# Designing a minibinder against acylphosphatase

This site on acylphosphatase poses a mixed chemical problem: charged arginines lie beside nonpolar side chains and a glycine-rich loop. A 77-residue binder must accommodate all three on one surface.

Target sequence: MAEQPLARLHGIVSGRVQGVGFRMFVRARARSLGLSGWVRNQEDGRSVELVAEGPRDRLDRLRALCAMGPPGALVDDVEWEWQEPTRALMSFEIRR

Starting binder: MDFEDWEKMSREDKEMLLLFLMGPDEKTKKELKNMSEEELREEFAEAQEDFSSPLGQKQLKEEAKAAIAMRKLLKKQ

In silico complex, binder last:
Amino acid sequence: MAEQPLARLHGIVSGRVQGVGFRMFVRARARSLGLSGWVRNQEDGRSVELVAEGPRDRLDRLRALCAMGPPGALVDDVEWEWQEPTRALMSFEIRR
Amino acid sequence: MDFEDWEKMSREDKEMLLLFLMGPDEKTKKELKNMSEEELREEFAEAQEDFSSPLGQKQLKEEAKAAIAMRKLLKKQ
């Protein structure tokens, strides 16, 4: 199977997604997929922002997982943007 | 669930709880087995913050009960 090119995905996930284990869920899944990046709670109390870099097919898998979320989450909306990869991200971390 | 409750758990129960919270897969299970007690505690500290809502704390408590129950089941095997 041909290697997918490096890509960067920026996302905002909104709903009941803070304080319900969303950031740990994202970090674990991204690390398992070999992706680098970060995830953080937004100050609005209603959304989580993430950035991930890696192969496009693995980023697509992360997107699907984020739309589902962990058991305590209720995802109302997801906004995704493909961006130019920075190649500066080393691992996947929770920020803020 | 607080740090007092965490400290009373066996190492194996701590690992099982974190595995449930992070999503059970073999890579995560291996990583947890190789962590120091301090590293496990740091992961739980992240969980405390990430499950900070009242619903989140209820979820965390339920996950701890499930982890202990699963551990008891596997111990019989």
């Amino acid at each position: 199977m041909a290697e997918q090119p490096l890509a960067r995905l920026h996302g905002i996930v909104s709903g009941r997604v803070q304080g319900v284990g969303f950031r740990m869920f994202v970090r674990a899944r991204a690390r398992s997929l070999g992706l680098s990046g970060w995830v953080r709670n937004q100050e609005d109390g209603r959304s989580v922002e993430l950035v991930a870099e890696g192969p496009r097919d693995r980023l697509d898998r992360l997107r699907a997982l984020c739309a589902m979320g962990p058991p305590g989450a209720l995802v109302d909306d997801v906004e995704w943007e493909w961006q130019e990869p920075t190649r500066a991200l080393m691992s996947f971390e929770i920020r803020r | 669930m607080d740090f007092e409750d965490w400290e009373k758990m066996s190492r194996e129960d701590k690992e099982m709880l974190l595995l449930f919270l992070m999503g059970p897969d073999e890579k995560t299970k291996k990583e947890l087995k190789n962590m120091s007690e301090e590293e496990l505690r740091e992961e739980f500290a992240e969980a405390q913050e990430d499950f900070s809502s009242p619903l989140g704390q209820k979820q965390l408590k339920e996950e701890a009960k499930a982890a202990i129950a699963m551990r008891k089941l596997l111990k019989k095997q």

All structures and binding effects here are calculated and would need testing in the laboratory. Each candidate mutates the working design, the best binder so far, and is compared with it.

## Candidate 1

What do Glu46Asp, Glu49Arg and Asp50Glu do together in the binder's fourth helix?

Result: They are predicted to be strongly deleterious and are discarded. No reliable binding pose emerges. Asp50 normally hydrogen-bonds to the backbone of target Phe22, Arg23 and Met24 and forms a salt bridge with Arg23. Longer glutamate may not fit, though any of the three mutations could be responsible.

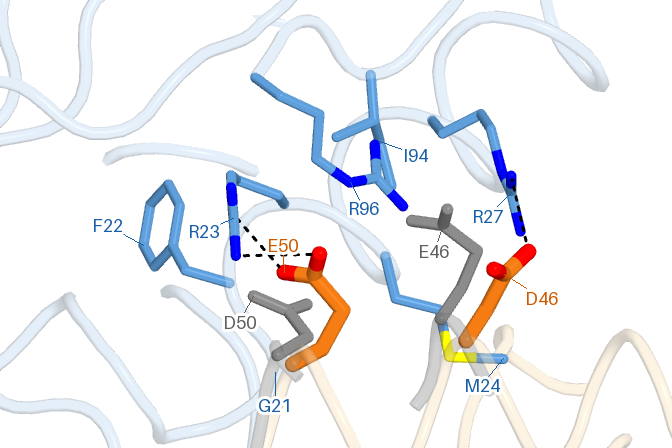
Asp50Glu and Glu46Asp near target Arg23, Met24 and Arg27, with old side chains gray, new ones orange and target residues blue. Dashes in these pictures mark polar contacts in a single prediction; only those that persist from model to model count as bonds in the text.

## Candidate 2

How does the binder respond to Trp6Phe in helix 1, Asp25Met in a loop and Thr28Val in helix 3?

Result: The modelled interface improves, and all three are kept. Asp25 only grazes target Ser32, whereas Met25 packs against target Ala28. Positions 6 and 28 make no lasting contact, and Asp50 loses its bond to target Phe22. The new nonpolar packing plausibly helps, but is not tested alone.

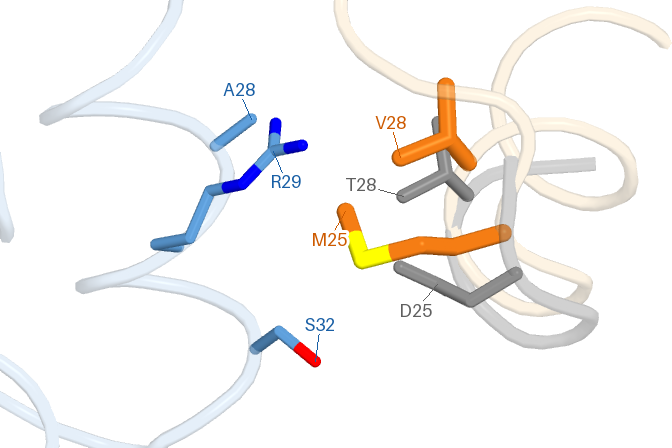
Asp25Met and Thr28Val with target Ala28, Arg29 and Ser32.

## Candidate 3

What follows from adding a branched side chain to a loop with Gly23Val?

Result: The calculation strongly disfavors it, so glycine stays. Gly23 only brushes target Arg29, yet valine leaves no credible pose. The loop may need glycine's small size or unusual backbone angles.

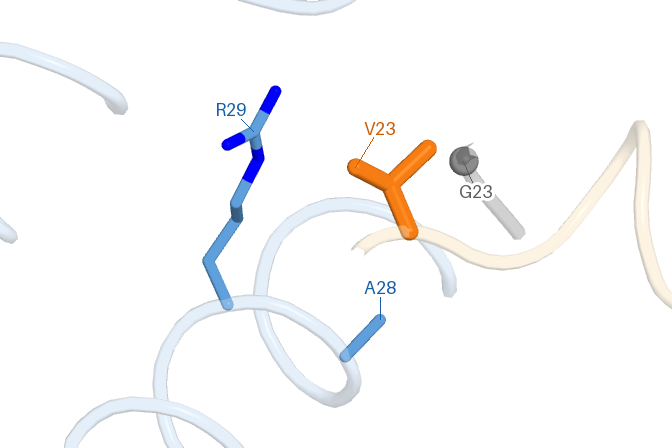
Gly23Val beside target Ala28 and Arg29.

## Candidate 4

What happens when Glu43Phe trades an acid for an aromatic ring in helix 4?

Result: Binding is predicted to weaken, and the mutation is dropped. Glu43 pairs with target Arg27, while Phe43 finds no stable partner. Binder Glu46 switches to Arg27, abandoning target Ile94 and Arg96, and binder Met22 loses its packing on target Met24. Removing one salt bridge appears to unsettle its neighbors.

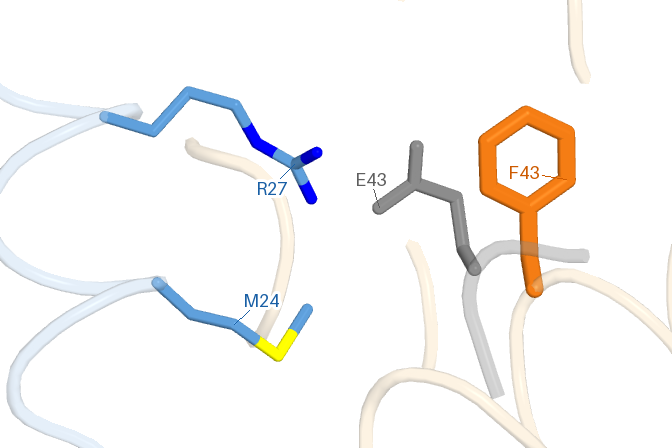
Glu43Phe near target Met24 and Arg27.

## Candidate 5

How do Glu49Ala and Asp50Asn, which neutralize adjacent acids, affect binding?

Result: The modelled interface deteriorates sharply, and neither is kept. No dependable pose remains. Neutral residues cannot make the salt bridges of Glu49 with target Arg96 or Asp50 with target Arg23. Asparagine's similar shape does not rescue this pair, suggesting that charge matters at one or both positions.

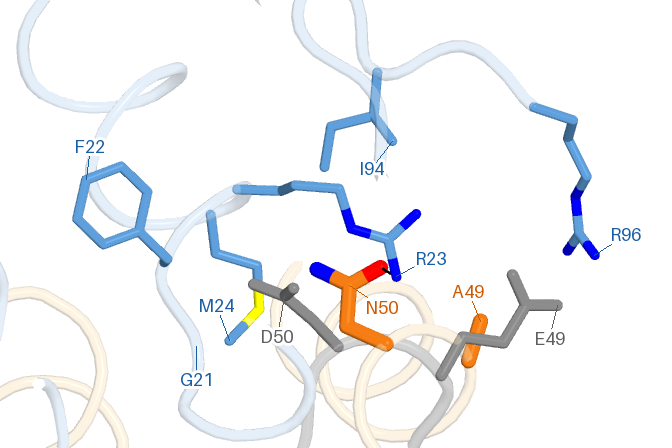
Asp50Asn and Glu49Ala near target Arg23, Met24 and Arg96.

## Candidate 6

What is the effect of a longer nonpolar side chain in helix 4, Ala47Met?

Result: It is predicted to weaken binding greatly, so alanine remains. Both residues pack against target Met24, but with Met47, binder Met22 loses its contacts with target Met24 and Arg29. Binder Met25 also shifts from target Ala28 to Ser32. The extra bulk probably displaces this part of the binder.

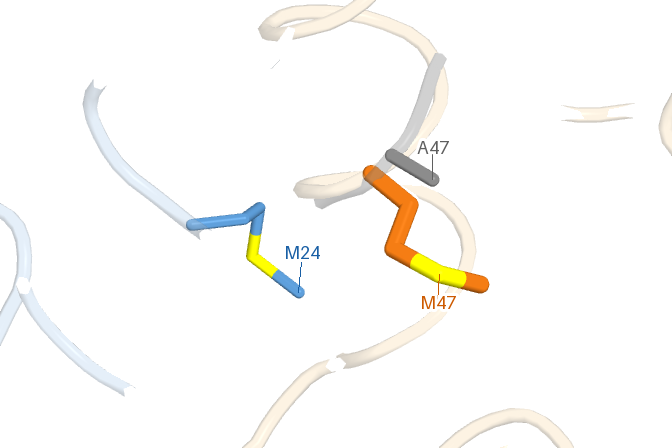
Ala47Met beside target Met24.

## Candidate 7

How does the charge reversal Lys27Glu fare with the shortening Glu49Asp?

Result: The calculation favors the pair, and both enter the working design. Asp49 retains the salt bridge to target Arg96, adds one to target Arg23, and hydrogen-bonds to Arg23 through backbone. Position 27 touches the target only lightly either way. The added bonds offer a likely explanation, although losing a positive charge near target Arg31 could also help.

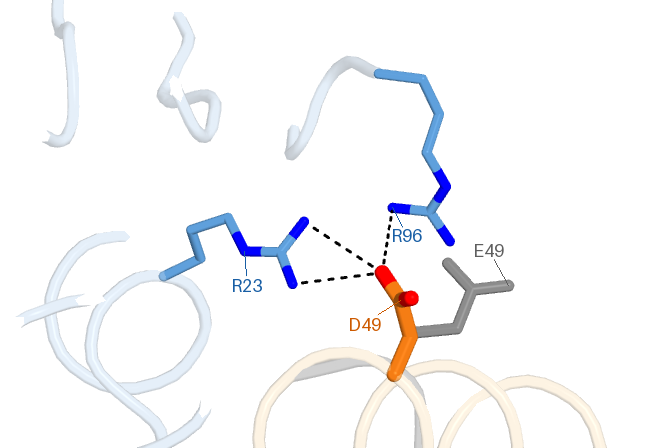
Glu49Asp with target Arg23 and Arg96.

## Candidate 8

What does a positive charge in helix 5, Leu55Lys, do?

Result: The modelled interface deteriorates, and leucine is retained. Lysine preserves the packing against target Arg16 and Gly72 but brings its charge close to that arginine. Repulsion is the likely cost.

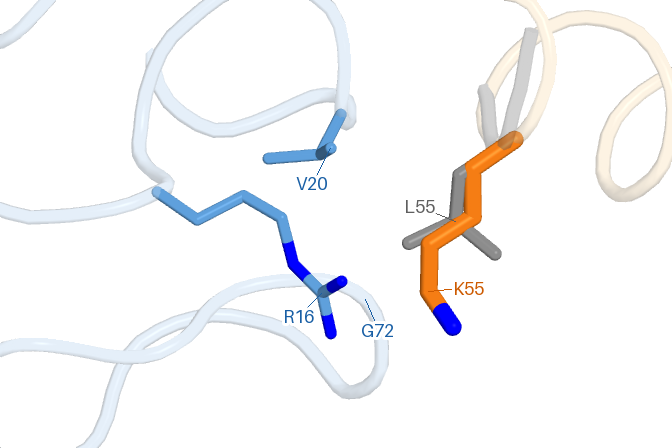
Leu55Lys near target Arg16, Val20 and Gly72.

## Candidate 9

What comes of exchanging isomers in helix 5 with Leu60Ile?

Result: This mutation is predicted to strengthen binding and is carried forward. Neither residue has a persistent target contact, so the contacts do not explain the gain.

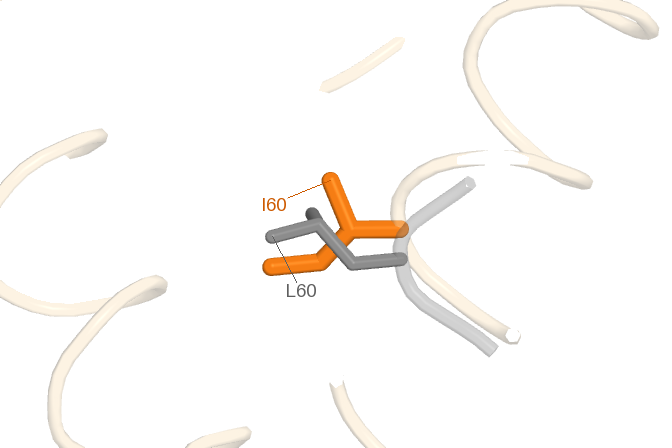
Leu60Ile, with no target residue close enough to draw.

## Candidate 10

How do Met22Asp in helix 2 and Ala47Tyr in helix 4 perform together?

Result: They are heavily disfavored by the calculation and set aside. The model finds no convincing pose. Both original residues pack against target Met24, and Met22 also makes a backbone hydrogen bond with target Arg29. Aspartate suits nonpolar packing poorly, and tyrosine may crowd the space as Met47 seems to. Either could account for the loss.

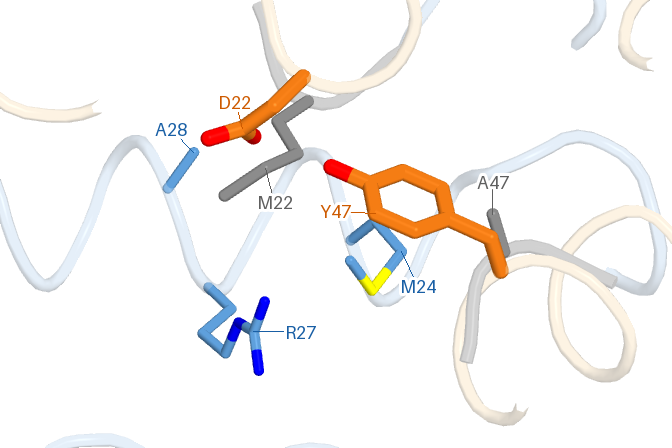
Met22Asp and Ala47Tyr near target Met24, Arg27 and Ala28.

## Candidate 11

How does Asn34Lys, adding a charge in helix 3, compare?

Result: It is predicted to be neutral, leaving the working design unchanged. Neither side chain engages the target consistently, which fits the lack of effect.

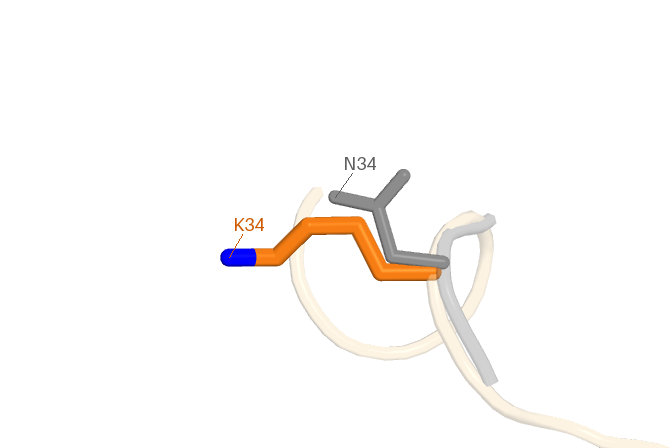
Asn34Lys, with no target residue within drawing range.

## Candidate 12

What if Asn34Lys is combined with Gln48Leu in helix 4?

Result: Predicted binding is essentially unchanged, and the pair is not adopted. Neither position holds a target contact before or after. A backbone hydrogen bond appears between binder Ser52 and target Gly19, without evident benefit.

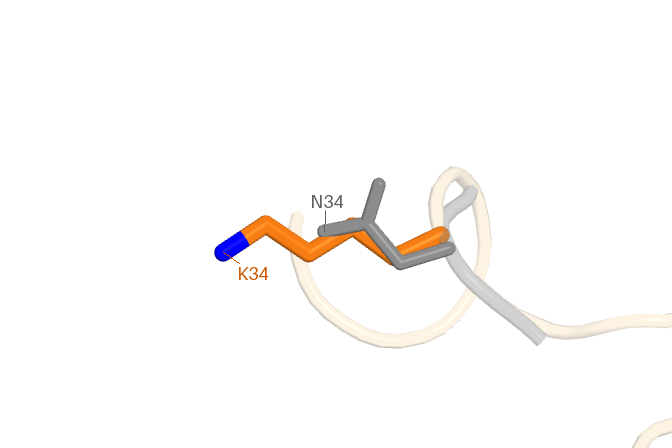
Asn34Lys in this candidate, with no target residue near enough to show.

## Candidate 13

What is the combined effect of Met25Ser, Asp49Gln and Asp50Tyr?

Result: The calculation disfavors them severely, and none is retained. No trustworthy pose is found. Serine removes most of the side chain that packs against target Ala28 and Arg29, and both acids paired with target Arg23 disappear. Tyrosine may also be too large for position 50. These effects cannot be separated.

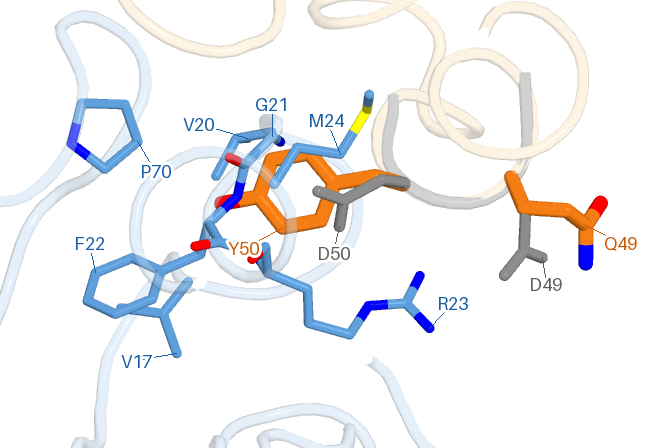
Asp50Tyr and Asp49Gln, overlaid on the earlier design's pose, near target Val20, Gly21, Arg23 and Met24.

## Candidate 14

What do Glu7Asp in helix 1, and Glu27Phe and Asn34Lys in helix 3, do together?

Result: They are predicted to be beneficial, and all join the working design. In the current model, Glu27 hydrogen-bonds to and packs against target Ser32. Phe27 gives up the bond but packs against both target Arg31 and Ser32. Positions 7 and 34 lack stable contacts, and Asn34Lys alone is neutral. Broader packing by the ring is therefore a reasonable inference, though Glu7Asp may contribute.

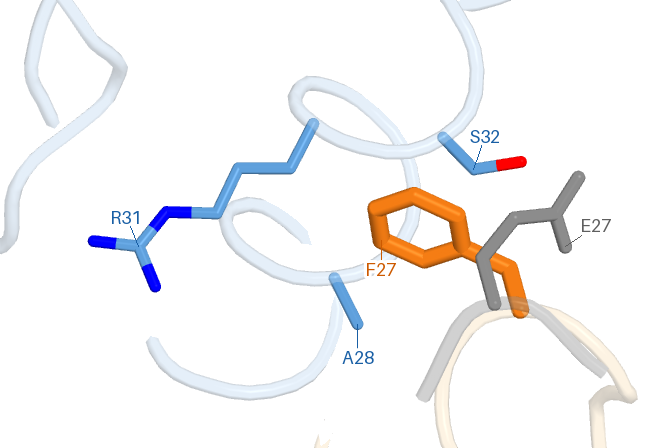
Glu27Phe with target Ala28, Arg31 and Ser32.

## Candidate 15

How does the design respond to Met22Arg, Glu46Asp and the loop mutation Ser53Tyr?

Result: The modelled interface deteriorates drastically, so all three are dropped. No reliable pose survives. Met22 packs on target Met24, Glu46 reaches target Met24, Ile94 and Arg96, and Ser53 hydrogen-bonds to the backbone of target Gly19. Added charge, shorter reach and greater bulk could each disturb these contacts, respectively.

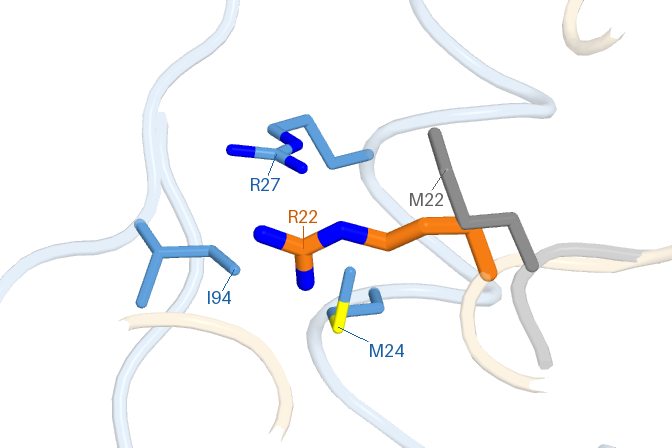
Met22Arg, overlaid on the earlier design's pose, near target Met24, Arg27 and Ile94.

## Candidate 16

What does Asp50Leu, a nonpolar replacement of similar size, do alone?

Result: It is predicted to be highly deleterious, and aspartate stays. The model yields no credible pose. Leucine's side chain can neither accept hydrogen bonds from the backbone of target Arg23 and Met24 nor pair with Arg23's charge. This single mutation isolates position 50, and suggests that replacing Asp50 could also explain candidates 1, 5 and 13.

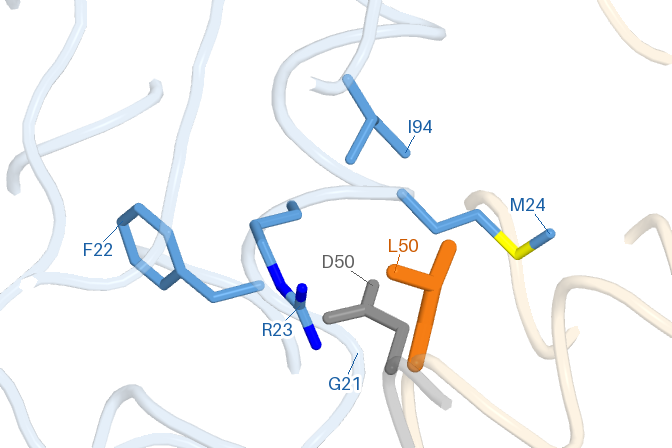
Asp50Leu near target Gly21, Phe22, Arg23 and Met24.

## Candidate 17

What happens when Glu46Ile puts a branched hydrocarbon in helix 4?

Result: The calculation shows no clear preference, so glutamate remains. Isoleucine keeps the packing against target Met24 but loses the contact with target Ile94 and the salt bridge to target Arg96. Those two interactions appear dispensable here.

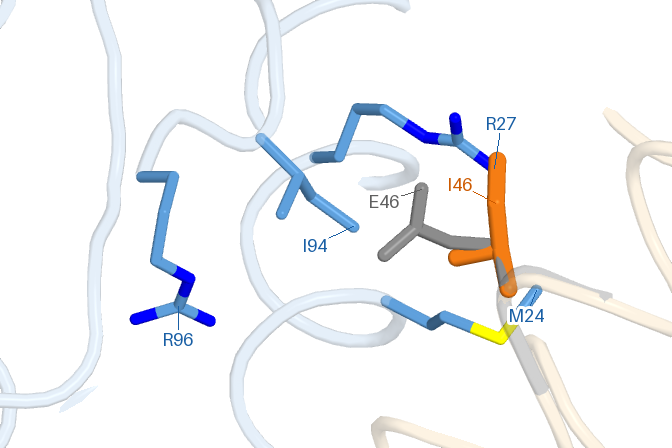
Glu46Ile with target Met24, Arg27, Ile94 and Arg96.

## The final design

Candidate 14 is the best overall, with a confidently modelled interface and predicted binding far better than the starting binder's. It carries Trp6Phe, Glu7Asp, Asp25Met, Lys27Phe, Thr28Val, Asn34Lys, Glu49Asp and Leu60Ile.

Final sequence: MDFEDFDKMSREDKEMLLLFLMGPMEFVKKELKKMSEEELREEFAEAQDDFSSPLGQKQIKEEAKAAIAMRKLLKKQ

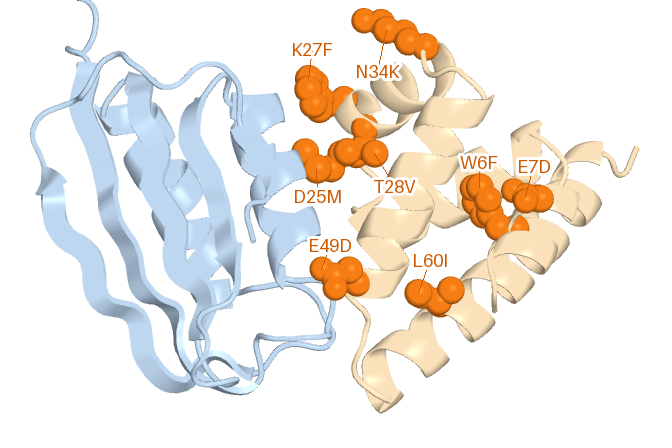
The final complex, with the target pale blue, the binder pale orange and side chains that differ from the start as orange spheres.

## What this target wants

Above all, the predictions favor aspartate at binder position 50, where a short acid meets both the backbone and the charge of target Arg23. Binder Phe51 and Ser53 sit against the adjoining target loop, Gly19 to Gly21. Acids at binder positions 43 and 49 complement target Arg27, Arg23 and Arg96, while position 46 accepts either glutamate or isoleucine.

Around target Met24, the models favor keeping binder Met22 and a small Ala47. Binder Met25 and Phe27 add nonpolar packing along target Arg29, Arg31 and Ser32, although each arrives with other mutations. Ile60 is favored without an evident contact.

The predictions argue against replacing the binder's Asp50, removing its acid at 43, adding bulk at 23 or 47, or placing a positive charge at 55 beside target Arg16.